Student: A lone phenylalanine sits among the leucines and charged side chains of this mostly helical site on bacterial V-type proton ATPase subunit E.

The target is: MALSDILEKIKKEATAKVAELEKEYKAKIEVLEKENKEKQKDIDEEMHRKVEENNKKIIAKAENLAEIERKNELLHAKRQVIEETLEDSIKELSKLDNYEEVVTTMLEKAELKADNTVVVPAKGKEEATKAAIQKSGKNYFLSEKSANIAGGFILKTDTIEIDNSFATIIKEQLREDLEIKLHKLLF

The starting minibinder, 69 residues long, is: MSRRRRDDDDDDDDERRLAARLAALLLDAVDIARENGMDTEVAIQMFIVIAMVIMRRLRRRRRDDDDDD

This is the structural model for those sequences.
Amino acid sequence: MALSDILEKIKKEATAKVAELEKEYKAKIEVLEKENKEKQKDIDEEMHRKVEENNKKIIAKAENLAEIERKNELLHAKRQVIEETLEDSIKELSKLDNYEEVVTTMLEKAELKADNTVVVPAKGKEEATKAAIQKSGKNYFLSEKSANIAGGFILKTDTIEIDNSFATIIKEQLREDLEIKLHKLLF
Amino acid sequence: MSRRRRDDDDDDDDERRLAARLAALLLDAVDIARENGMDTEVAIQMFIVIAMVIMRRLRRRRRDDDDDD
């Protein structure tokens, strides 16, 4: 057997083996490409689903925030109407024809008994407050100063100051009860 | 399109309902005064003024709903 015949046989067998391996690798590559394409499709579908879900959450959150804001705006508007009603009431109290009688009654019921108790009148109400002190029978003295209040008075001693202004009574002392009643009456 | 005021019957019913609600406020004045340590006479006077202010505001709101012809 010639050496050339042996070399041709080896070459033919090597070429056949290379072709077989190439075919096998090509088949494996095609399977991997198909699998990768399916994975990419699954990833894309999951991404679209997550985006849609997130968009729904964003819209729902925006709707909830808008409802909270609307509710807060309504609450604020209602509070403003109440404040205006209380302010108007304080002004009308200061204009009462029987202002002196109201202040007299308030002074009669005052429980502060310290010596040297001074009554600070509302500006413009000095004479009515002086007359009310006299009618009350209290040993109180009219202050030389007036307070910048619409009506009522302030009781002062050396150590204590008690605000009996109409504003404090209506907007602070009675506030909680008045707010409840005004909500029912105005709304 | 011009709209006159509502029927007079509707306005009378609204006024009567308002008056009843304001009367309820005045009846509460004694209890509110007691709860807050106020003189009853002072509280009644204050609540009469508050009721007057409320009535004035609600009557003004009713007029604002009407068109002028």

How is each candidate judged?

Tutor: Against the baseline, meaning the best design so far. All structures and effects are computed rather than measured, with each outcome drawn from a comparison of predicted interfaces. Mutations are always in the binder.

Student: In the binder's second helix, V42 rests on the target's T105 and M106, and I50 on its L178. What do V42I and I50V do?

Tutor: The modelled interface deteriorates sharply. I42 keeps the same partners, but V50 only grazes L178, and binder L22 loses target L185. Shortening I50 may loosen hydrophobic packing, though the extra bulk at 42 could also matter.

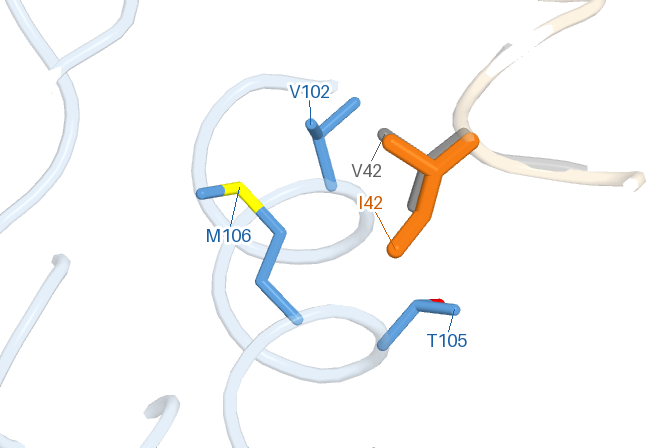
V42I beside target V102, T105 and M106, with the old side chain gray, the new one orange and target residues blue. In every panel, a dashed line is a polar contact in that particular model; the text counts only contacts that most of the models share.

Student: Binder M46 nestles against that phenylalanine, target F166, along with L93 and I169. V49 meets target S89, E92, L93 and L96. What about M46R with V49M?

Tutor: This is a far poorer predicted binder, with no reliable placement on the target. Burying arginine's charge in a hydrophobic patch is a plausible cause, but the mutations aren't tested separately.

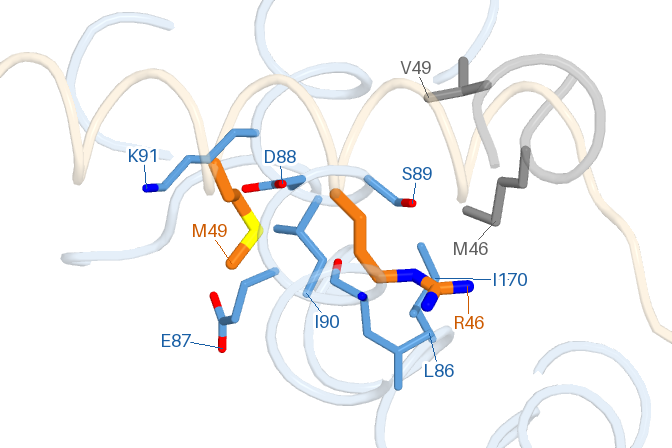
M46R and V49M, laid onto the earlier design's pose, near target D88, S89, I90 and I170.

Student: And I32V with E41D? I32, in the first helix, lies against target D177, while E41 just brushes target T105.

Tutor: Predicted binding is essentially unchanged, so neither is kept. V32 touches target L174 and D177, and D41 has no lasting contact. Both positions seem to tolerate shortening.

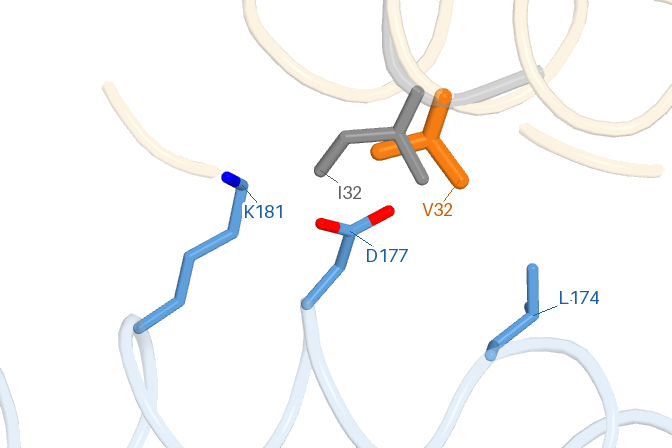
I32V near target L174, D177 and K181.

Student: The binder's loop residue D39 forms a salt bridge with target K109, and F47 leans on target L178. How do D39Y and F47W fare?

Tutor: They are predicted to impair binding severely. The binder's position becomes uncertain, so new contacts can't be read. Either larger side chain might crowd the interface.

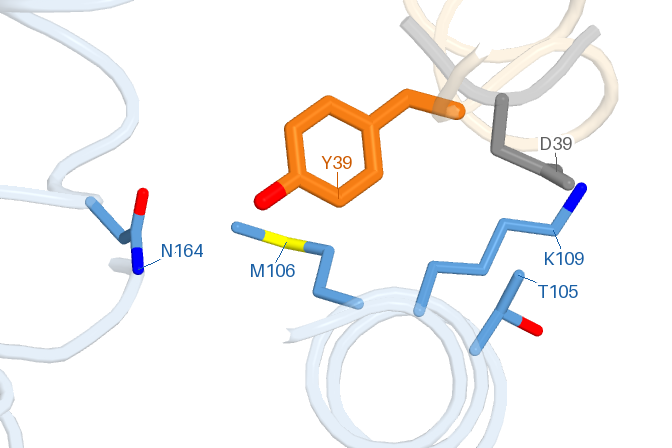
D39Y with target T105, M106, K109 and N164.

Student: V53 sits among the target's T85, D88, S89 and E92. What happens with V53N?

Tutor: The modelled interface deteriorates greatly, and no dependable arrangement emerges. Although those neighbours are polar, valine probably fits against their carbon atoms. Asparagine is costly to bury without well-placed hydrogen bonds.

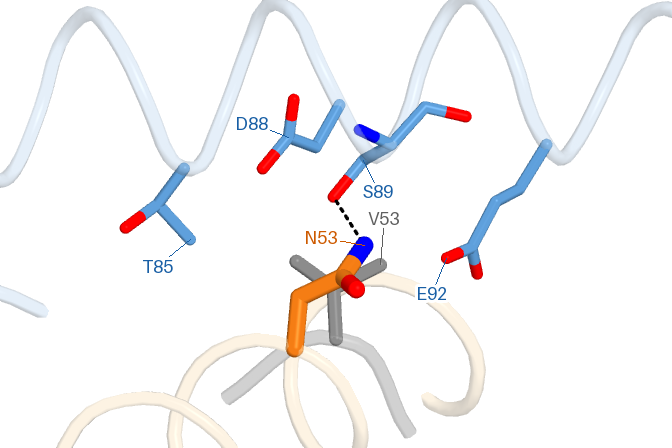
V53N amid target T85, D88, S89 and E92.

Student: R61 donates a hydrogen bond to the backbone of target L186. Does R61K matter?

Tutor: The modelled interface holds level, and the baseline stays. Lysine finds no steady partner, suggesting that the bond contributes little.

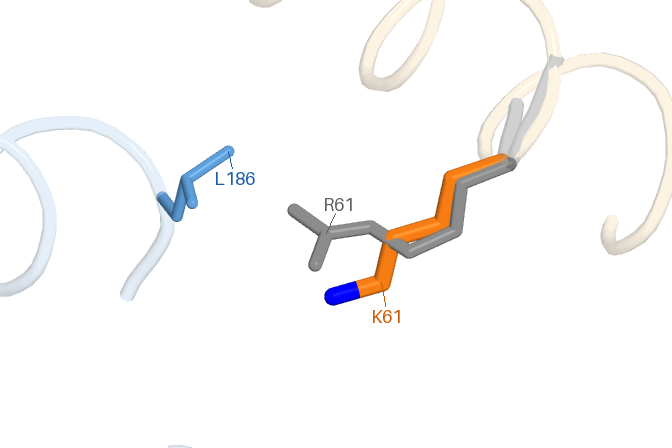
R61K near target L186.

Student: What about D39E, at the aspartate that pairs with target K109?

Tutor: It gives a poorer predicted binder. Glutamate keeps the salt bridge and adds packing against target T105, but binder I54 loses target L185. Perhaps the longer side chain nudges the binder out of position despite its matching charge.

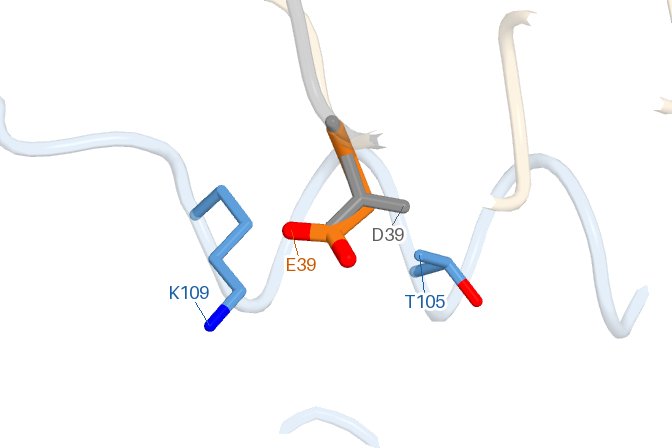
D39E beside target T105 and K109.

Student: R34, in the first helix, has no persistent target contact. What does R34K do?

Tutor: Predicted binding hardly moves, and the mutation is left behind. Lysine doesn't engage the target either, as expected for a conservative swap outside the interface.

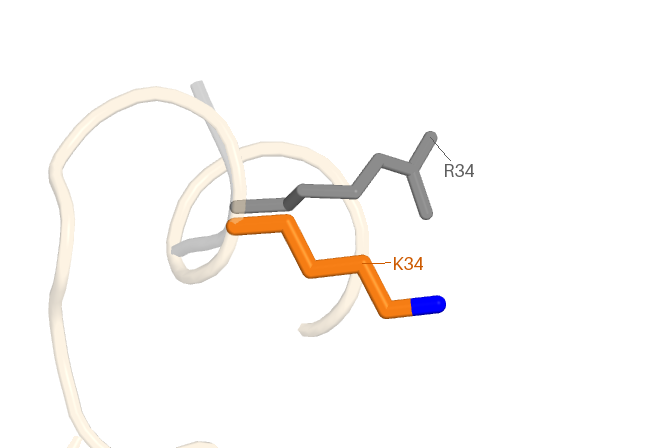
R34K, with no target residue close enough to draw.

Student: M46S changes the methionine against target L93, F166 and I169, and R56Q the arginine paired with target E92. What do they do together?

Tutor: They are predicted to impair binding heavily, leaving no trustworthy bound structure. Serine cannot fill methionine's space, and glutamine cannot form a salt bridge. Both candidates replacing M46 suffer, which suggests it matters, though neither isolates it.

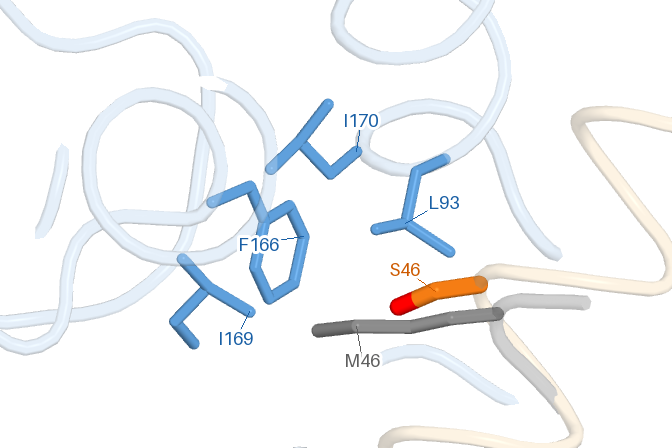
M46S facing target L93, F166, I169 and I170.

Student: And D39S with I54V? D39 pairs with target K109, while I54 contacts target L182 and L185.

Tutor: The modelled interface improves, and both mutations enter the baseline. S39 only skims target T105 and K109, V54 lightly touches T85 and the nearby leucines, and binder V49 loses target L96. These thinner contacts don't explain the gain. A preference for small residues at 39 would fit the tyrosine and glutamate results, but I54V could be responsible too.

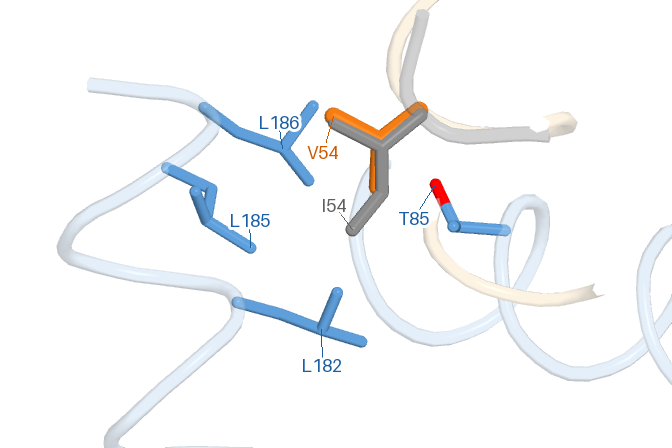
I54V near target T85, L182, L185 and L186.

Student: L25, in the first helix, lies against target K181. What comes of L25F?

Tutor: A better predicted binder, which becomes the baseline. F25 reaches target L178 and L185 as well as K181. Binder I32 gains target L174, and N36 gains packing and a backbone hydrogen bond with target Q173. The broad ring probably covers hydrophobic surface that leucine missed, helping its helix settle.

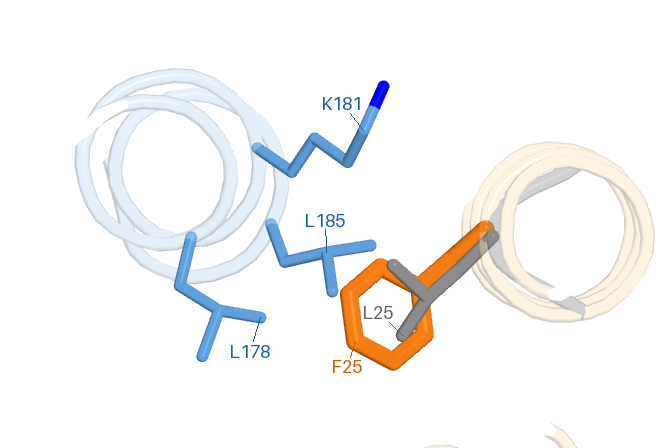
L25F alongside target L178, K181 and L185.

Student: L58 rests on target L186. How does L58R compare?

Tutor: Predicted binding is about the same, so L58 stays. Arginine hydrogen-bonds to the backbone of target L185, possibly offsetting the lost packing.

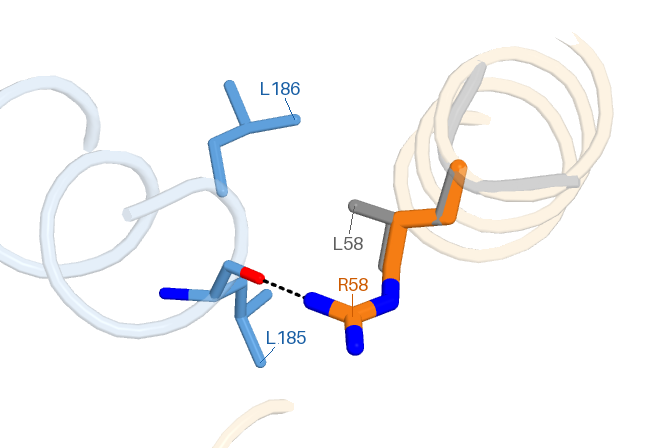
L58R beside target L185 and L186.

Student: In this baseline, Q45 touches target L96 and hydrogen-bonds to N98, while V54 sits against target L185 and L186. What about Q45T with V54A?

Tutor: The modelled interface is comparable, and neither is adopted. T45 makes only glancing contacts, and A54 retains L186. Binder F25 trades target L178 for L182 and R21 gains target L185, while I32 loses target K181 and V49 loses target L96. Gains and losses may cancel.

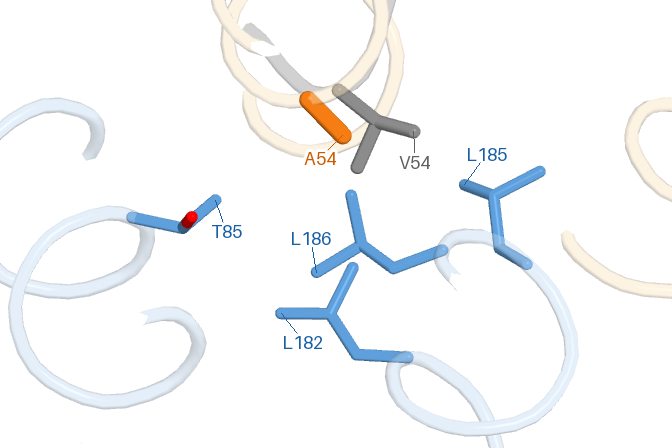
V54A with target T85, L182, L185 and L186.

Student: L22 contacts target L185, and E35 sits near the similarly charged target D177. What do L22M and E35R bring?

Tutor: No appreciable change in predicted binding, so the baseline stands. M22 keeps L185 and R35 forms a salt bridge with D177, but binder I32 loses target L174. The new bridge may be worth little if water competes for both charges.

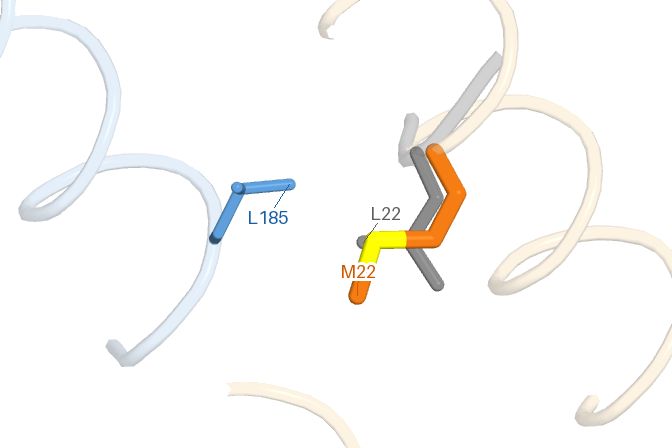
L22M next to target L185.

Student: R21 hydrogen-bonds to the backbone of target K184, and Q45 still meets target L96 and N98. How about R21Y with Q45L?

Tutor: The modelled interface comes out roughly even, and neither carries forward. Y21 grazes target K184 and L185, while L45 keeps L96 without the N98 bond. Binder V49 loses target S89, and V54 loses target L185. Neither original hydrogen bond appears essential.

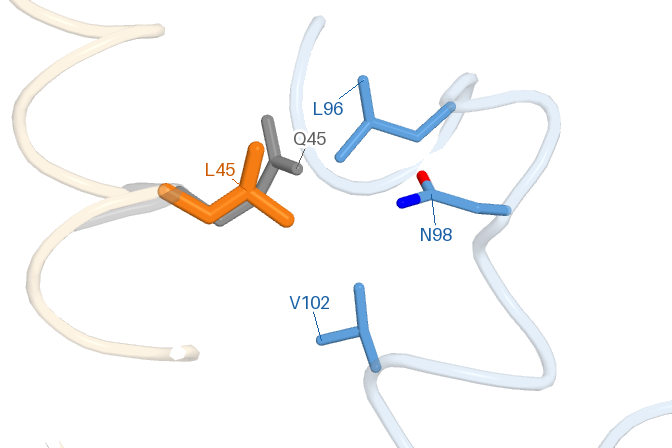
Q45L near target L96, N98 and V102.

Student: Which design comes out best overall?

Tutor: The one carrying L25F, D39S and I54V. It is a better predicted binder than the start, with a confidently modelled interface.

Its sequence is: MSRRRRDDDDDDDDERRLAARLAAFLLDAVDIARENGMSTEVAIQMFIVIAMVVMRRLRRRRRDDDDDD

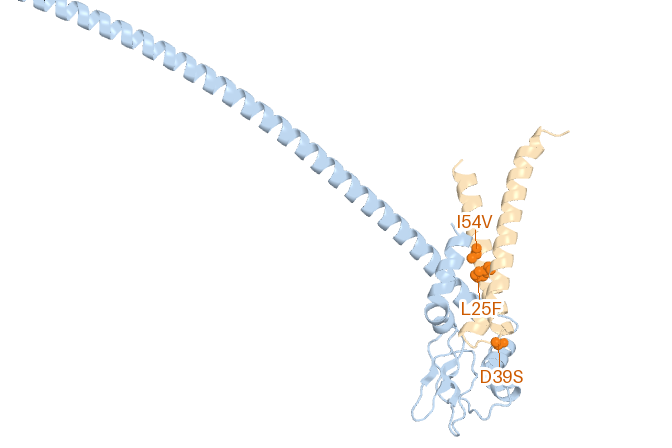
The whole final complex, with the target pale blue, the binder pale orange, and the side chains from L25F, D39S and I54V as orange spheres.

Student: So what does this target want from a binder?

Tutor: The predictions favor well-fitted hydrophobic packing. The clearest evidence supports phenylalanine at binder position 25, across target L178, K181 and L185, and nonpolar valine at 53. Paired mutations also suggest keeping M46 against the target's F166 patch, and F47 and I50 against its L178. Small serine at 39 and valine at 54 are favored as a pair.

The predictions argue against asparagine at 53 and glutamate at 39 and, less directly, against charged or small polar residues at 46. Rearranging hydrogen bonds and charges at binder positions 21, 35, 45, 58 and 61 makes little predicted difference in these candidates.